How can a small protein grip a surface where greasy side chains lie among charges of both signs? This site on a pyridoxamine 5'-phosphate oxidase N-terminal domain-containing protein mixes aromatic rings and a methionine with aspartates and arginines. A binder has to cover nonpolar surface without cutting those charges off from water or a partner.

The target sequence is: MTGNDERREALLRLLTEVDGGVLVTLKKDGRPQLSNVNHAYDPDQRLIRVSITDDRAKTRNLRRDPRAAYHVTSADRWSWTVAEGTAELTPVATDPHDDTVRELVDLYRAVRGEHPDWDDFRAAMVRDRRLVLRLPVEHVYGQPAAGPRPAPAKPSGEREGDA

The starting design, a 93-residue minibinder, is: SNESKEEILERLFSKEQLDKIVDFLQFAFSKEGAEYFENYGDLPLMFFHFVGTDVGIDKEAFRAVRKVFDILEKSGREYSKEEIRKLIKENLN

A model of the two together, with the target as the first chain:
Amino acid sequence: MTGNDERREALLRLLTEVDGGVLVTLKKDGRPQLSNVNHAYDPDQRLIRVSITDDRAKTRNLRRDPRAAYHVTSADRWSWTVAEGTAELTPVATDPHDDTVRELVDLYRAVRGEHPDWDDFRAAMVRDRRLVLRLPVEHVYGQPAAGPRPAPAKPSGEREGDA
Amino acid sequence: SNESKEEILERLFSKEQLDKIVDFLQFAFSKEGAEYFENYGDLPLMFFHFVGTDVGIDKEAFRAVRKVFDILEKSGREYSKEEIRKLIKENLN
């Protein structure tokens, strides 16, 4: 594995380590729209999945212009990743057992685990007109979480070495 | 069953679980929480994430809380934590 491949894999790994980020879509006038979402990342497919509803601006934006970016940051902000791709949207859920709802159940399991009442969950997906945003990762950039980081500055006293 | 509503409540929820659920529901349907979720958040999804999984309750407990969520959503008014706790107890089966 080359150094560029190692860096790319470290950037992609952050998508698994956090369960939320900022989705960026393009409004009609070309200005970005940003929103906080939860996601799951499938490393085998290099695919980000997000649960969204039919009636939100982000959904209308993606139907018009499917270019999207997804930003994630580690809790300490020392690493961050931007994934870029061309969004794919499932059909809106219309039946508790359709393919869209199956994917929404799989997404919930990936983000949170088991739900105690899957029948209620499936019905809610249809009621809320929910669908899955699929974002294949075509390009990635950012700051990977490889190696140690500098020690924070100490109040008074001598500066210490790295840590 | 011969269980009183209070006994069912204690069987279905630890004190910590019930406190977390009551706090979440009170915030979600407060004036501030309703404005937040209407404009910025996804309350139905957050309800499933937090109450459905993060708190760690079983199906019987979840169904009772689900009924209360629907009541609070339909009413449109703010509730105290004690009122919400009472609603949960009243909706146990």

All structures and binding effects described here are computed predictions, not laboratory measurements. Each round makes one or more swaps in the parent, the best design so far. Swaps always refer to the binder.

## Round 1: L45S and I57M

What happens when L45S puts a small polar group in helix 4 and I57M makes a loop side chain more flexible?

Prediction: Binding is much weaker. In the parent, L45 only grazes the target's S51 and R130, and I57 its P116, yet the variant has no reliable placement on the target. Such light contacts do not explain the loss, and either swap could be responsible.

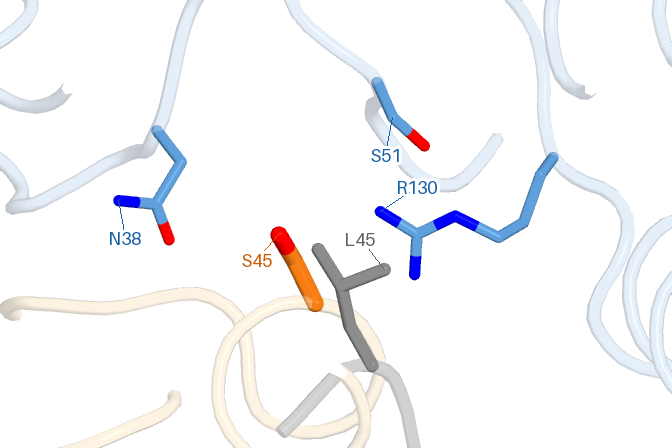
L45S near target N38, S51 and R130, with the old side chain in gray, the new one in orange and target residues in blue. Only one of the repeated predictions is pictured each time, with dashes for its possible hydrogen bonds; the text follows the consensus of the predictions, so the two can differ.

## Round 2: L45E and F62Y

How does the binder fare with an acid in helix 4, L45E, and an added hydroxyl in helix 5, F62Y?

Prediction: It binds more weakly, so neither swap is kept. E45 turns a light touch on target R130 into a salt bridge. Y62 keeps the phenylalanine's packing against target H115, P116, D117 and D120 and adds a hydrogen bond to D120. Elsewhere, binder H49 gains a hydrogen bond to target R112, but F48 stops packing against target Y108 and T53 loses its bond to the backbone of target E114. New polar contacts need not add up to a net gain.

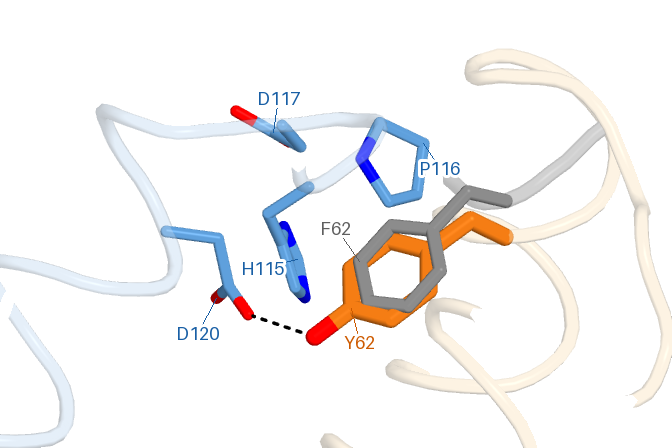
F62Y beside target H115, P116, D117 and D120.

## Round 3: D54I

What if D54I replaces an acid in helix 4 with a branched hydrocarbon?

Prediction: Binding weakens sharply, and the parent stays. D54 lies against target R112 and forms a salt bridge with it, while the isoleucine variant finds no dependable bound arrangement. That charge pair probably helps to position the binder.

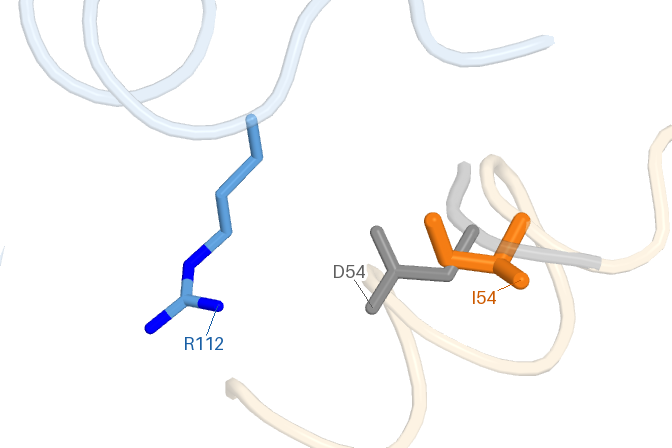
D54I next to target R112.

## Round 4: L45V

Does it matter if L45V shortens this helix 4 side chain but keeps it nonpolar?

Prediction: Much weaker binding follows, and the swap is dropped. Leucine's contact with target S51 and R130 is marginal, but valine alone leaves the docking uncertain. It has less reach and is less suited to helices, so the cause may lie in the binder's local shape.

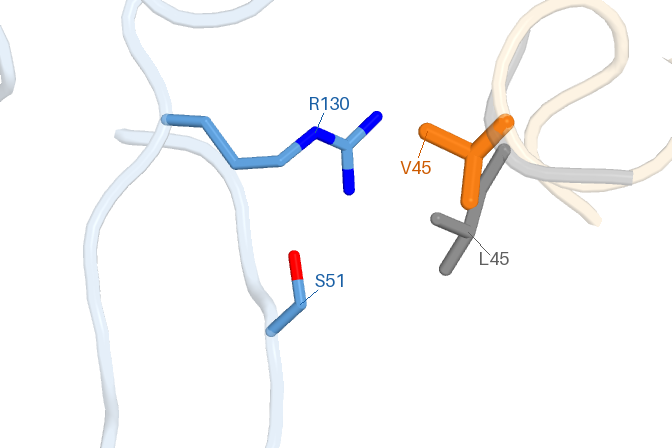
L45V overlaid on the parent's pose, near target S51 and R130.

## Round 5: G52V and D58W

What comes of adding bulk through G52V in helix 4 and D58W in the following loop?

Prediction: The pair binds far more weakly than the parent and is set aside. G52 skims target Y108, H115 and P116, and D58 also skims P116. With no trustworthy complex for the variant, the contacts cannot say which swap does the damage.

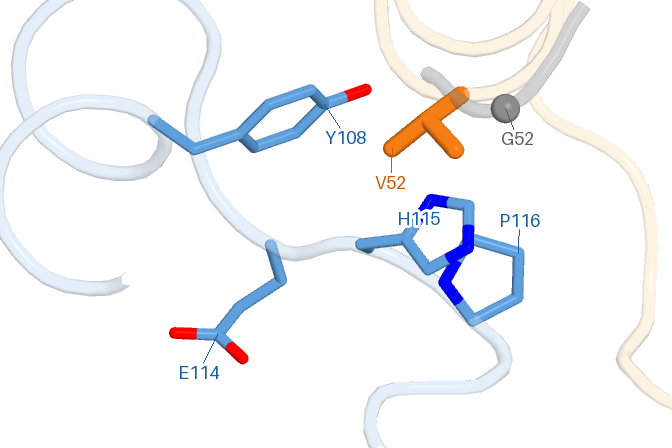
G52V overlaid on the parent's pose, with target Y108, E114, H115 and P116.

## Round 6: L45W and I57Y

How are two large aromatic rings received, L45W in helix 4 and I57Y in the loop?

Prediction: Binding is again much weaker, so the starting design remains the parent. The light contacts of L45 with target S51 and R130, and of I57 with target P116, give way to an uncertain placement. Crowding is possible, but smaller residues at position 45 also fare poorly, so leucine's particular shape may matter.

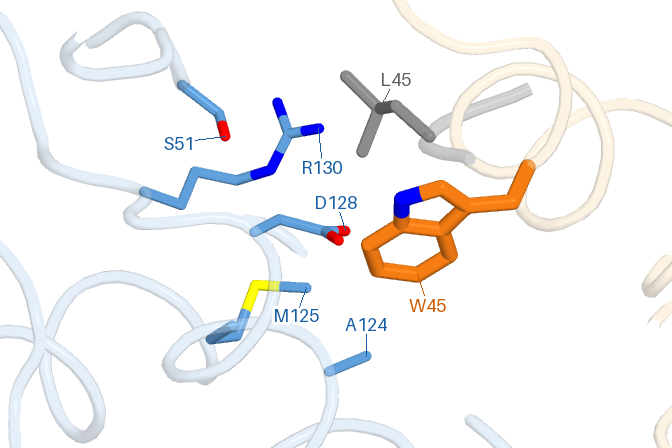
L45W overlaid on the parent's pose, among target S51, A124, M125, D128 and R130.

## Round 7: G52I

What does G52I do by giving the helix 4 glycine a branched, nonpolar side chain?

Prediction: Binding is stronger, and this variant becomes the parent. Where glycine hardly reached the target, I52 rests against its P116, a plausible hydrophobic match.

The binder also shifts on the site. Its Y40, L43 and L45 gain packing against target N36, D128 and A124, respectively, while F48 loses its packing against target Y108 and H115 and its backbone hydrogen bond to Y108. The benefit may come from this reseating as much as from the proline contact. Round 5 evidently did not mean that position 52 must stay glycine.

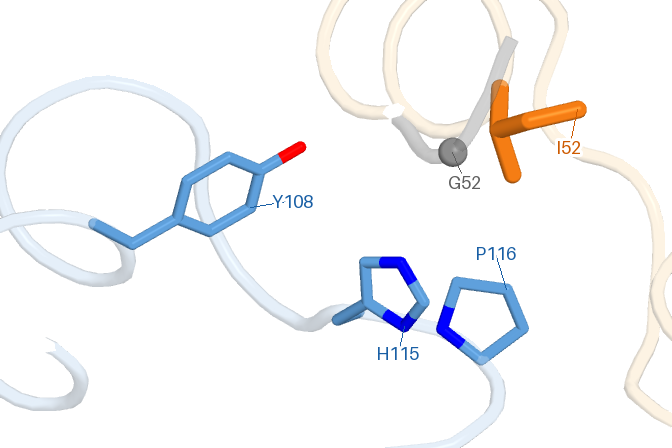
G52I beside target Y108, H115 and P116.

## Round 8: L43K and F62Y

What results when L43K puts a positive charge in the loop before helix 4, together with F62Y in helix 5?

Prediction: The pair strengthens binding, and both swaps carry forward. Like the leucine, K43 lies against target D128, but it also reaches target T53 and forms a salt bridge with D55, despite the like charge of R56 nearby. Y62 keeps the ring's packing and again donates a hydrogen bond to target D120.

The backbones of binder F37 and E38 now bond to target R56, and L45 meets target R127, though Y40 leaves target N36. F62Y has appeared in both a losing and a winning pair, so its own contribution is unresolved.

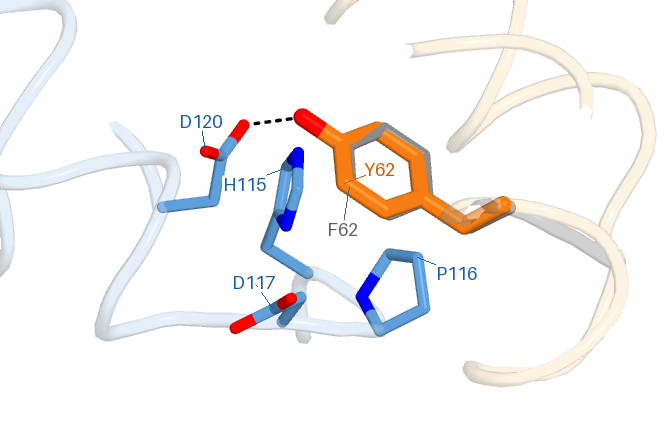
F62Y with target H115, P116, D117 and D120.

## Round 9: K43R and L45Y

Suppose K43R changes the loop's positive group while L45Y adds a ring to helix 4: what follows?

Prediction: Binding becomes far weaker, and the parent is retained. R43 keeps the contacts with target D55 and D128 but not target T53. Y45 still meets target A124, trading R127 for M125. Binder E38 loses its bond to target R56 and H49 its packing against A124, although F50 gains contact with target N38. The result fits a preference for leucine at 45, but arginine may share the blame.

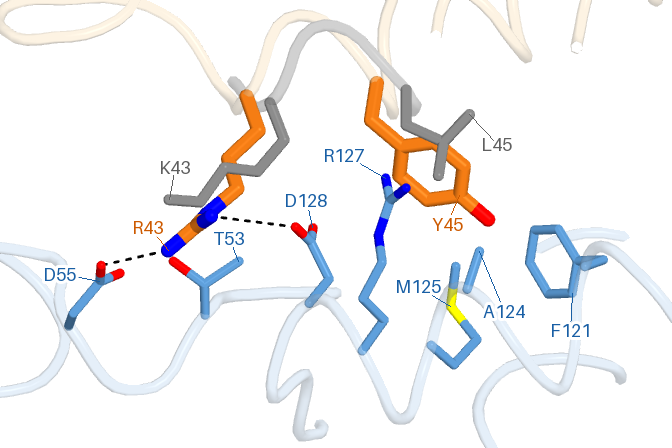
K43R and L45Y among target T53, D55, A124, M125, R127 and D128.

## Round 10: F37Y and E38Y

What is the effect of neighboring tyrosines, F37Y and E38Y, in helix 3?

Prediction: Binding is about the same, and neither swap is adopted. Both original residues bond to target R56 through their backbones. Y38 keeps that bond and adds packing against the arginine, whereas Y37 has no lasting contact. Binder Y40 also regains target N36, so gains and losses may cancel.

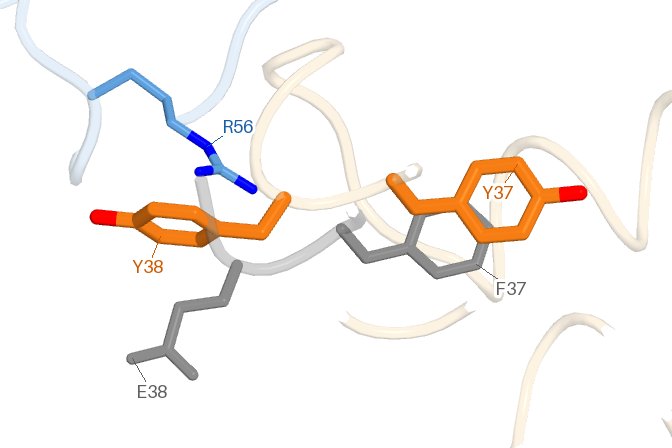
F37Y and E38Y near target R56.

## Round 11: M46Y and K59R

Where do M46Y in helix 4 and K59R in helix 5 take the design?

Prediction: They give stronger binding, and both join the parent. Y46 preserves methionine's packing against target Y108, M125 and R130 and extends it to F121. R59 lies against target D117 as lysine did, now with a salt bridge, and binder F50 picks up target N38. An aromatic ring suits the nonpolar patch and arginine suits the carboxylate, so either swap or both could account for the gain.

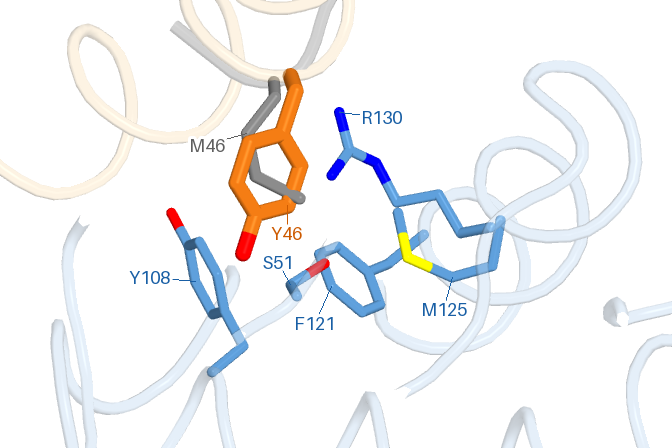
M46Y among target S51, Y108, F121, M125 and R130.

## Round 12: D42N and K43N

What if D42N and K43N turn adjacent loop charges into neutral amides?

Prediction: The result is much weaker binding, so the charges stay. The salt bridges from D42 to target R130 and from K43 to target D55 both vanish, leaving these positions only a hydrogen bond from N43 to target D128. Binder L45 also loses target R127, and Y46 loses target Y108 and F121. The charged loop may help hold helix 4 in place.

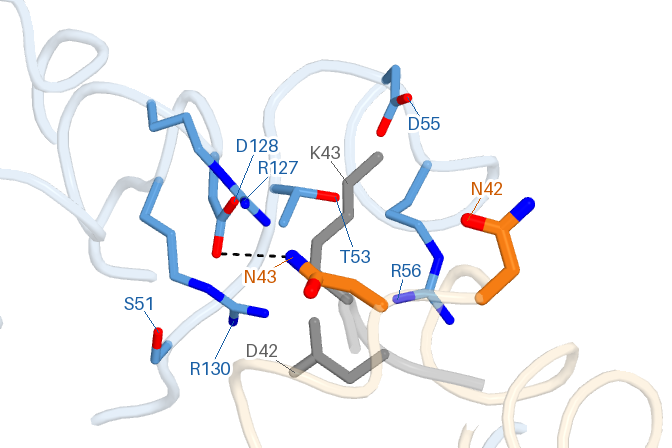
D42N and K43N near target T53, D55, R56, D128 and R130.

## Round 13: F37I

How does F37I, an aliphatic side chain in place of a helix 3 ring, compare with the parent?

Prediction: Binding is essentially unchanged, and F37 stays. Its backbone bond to target R56 is absent with isoleucine, but binder E38 gains a salt bridge to that arginine and D42 a backbone bond. Binder F50 slips off target N38. The arginine seems able to accept alternative partners.

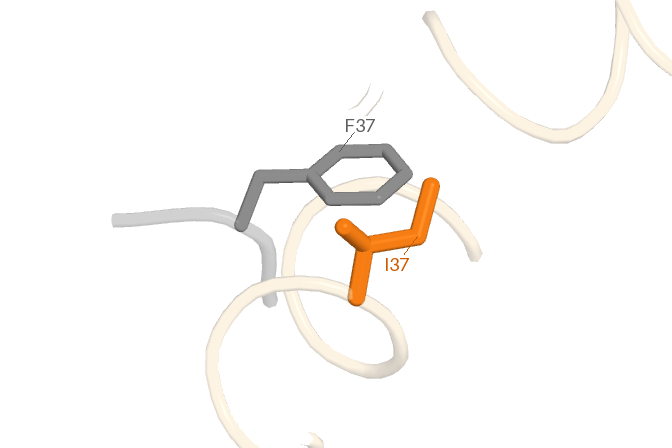
F37I, with no target residue close enough to be drawn.

## Round 14: F50M

What changes when F50M trades a rigid ring in helix 4 for a flexible chain?

Prediction: Binding holds roughly level, and the parent stands. F50 presses against target N38, Y108 and R112. M50 retains the R112 packing and bonds to Y108 through its backbone, while binder T53 gains packing against Y108, perhaps compensating for the ring.

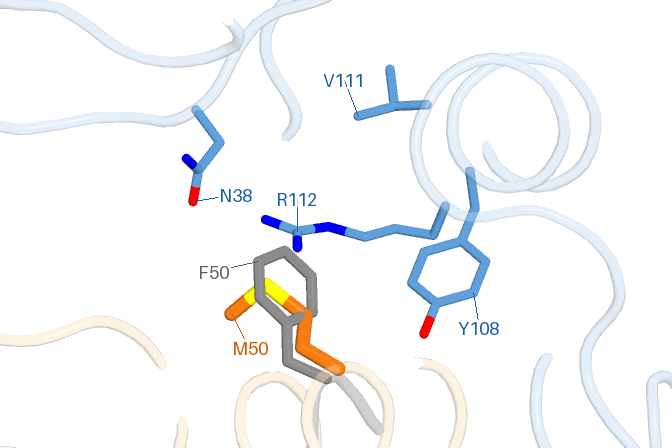
F50M beside target N38, Y108, V111 and R112.

## Round 15: I57M and F69L

What follows from two nonpolar exchanges, I57M in the loop and F69L in helix 5?

Prediction: Binding is far weaker, and both are discarded. Either residue at 57 only brushes target P116, and L69 loses a faint contact with target R127. Farther away, binder Y46 stops packing against target Y108 and F121. The local contacts do not explain so large a loss, which may reflect altered packing within the binder.

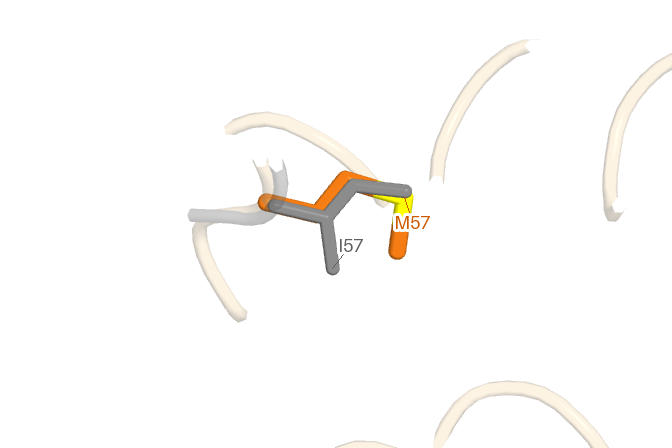
I57M, with no target residue near enough to be shown.

## What the predictions favor

The best design comes from round 11 and carries L43K, M46Y, G52I, K59R and F62Y. Its predicted binding is much stronger than that of the starting design, and its interface is modelled with confidence.

Its sequence is: SNESKEEILERLFSKEQLDKIVDFLQFAFSKEGAEYFENYGDKPLYFFHFVITDVGIDREAYRAVRKVFDILEKSGREYSKEEIRKLIKENLN

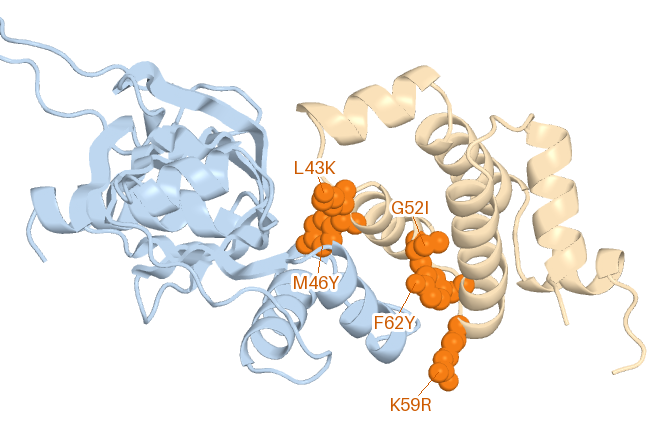
The whole final complex, with the target in pale blue, the binder in pale orange and side chains that differ from the start as orange spheres.

At the center, the predictions favor nonpolar and aromatic side chains along helix 4. Binder L45 covers target A124 and R127, Y46 and H49 share target Y108 and F121, and I52 meets target P116. Only G52I is shown to help on its own. Position 50 accepts phenylalanine or methionine, and position 37 in helix 3 is also tolerant.

Around that center, they favor complementary charges. Binder acids at 42, 54 and 73 pair with target R130, R112 and R127, respectively. Binder K43 pairs with target D55, R59 and R63 with target D117, and R66 with target D120, which also accepts a hydrogen bond from binder Y62.

The predictions argue against removing the charge at 54, neutralizing 42 and 43 together, or replacing L45. They also suggest caution with I57 and F69, which scarcely touch the target, yet weaken predicted binding greatly when changed together.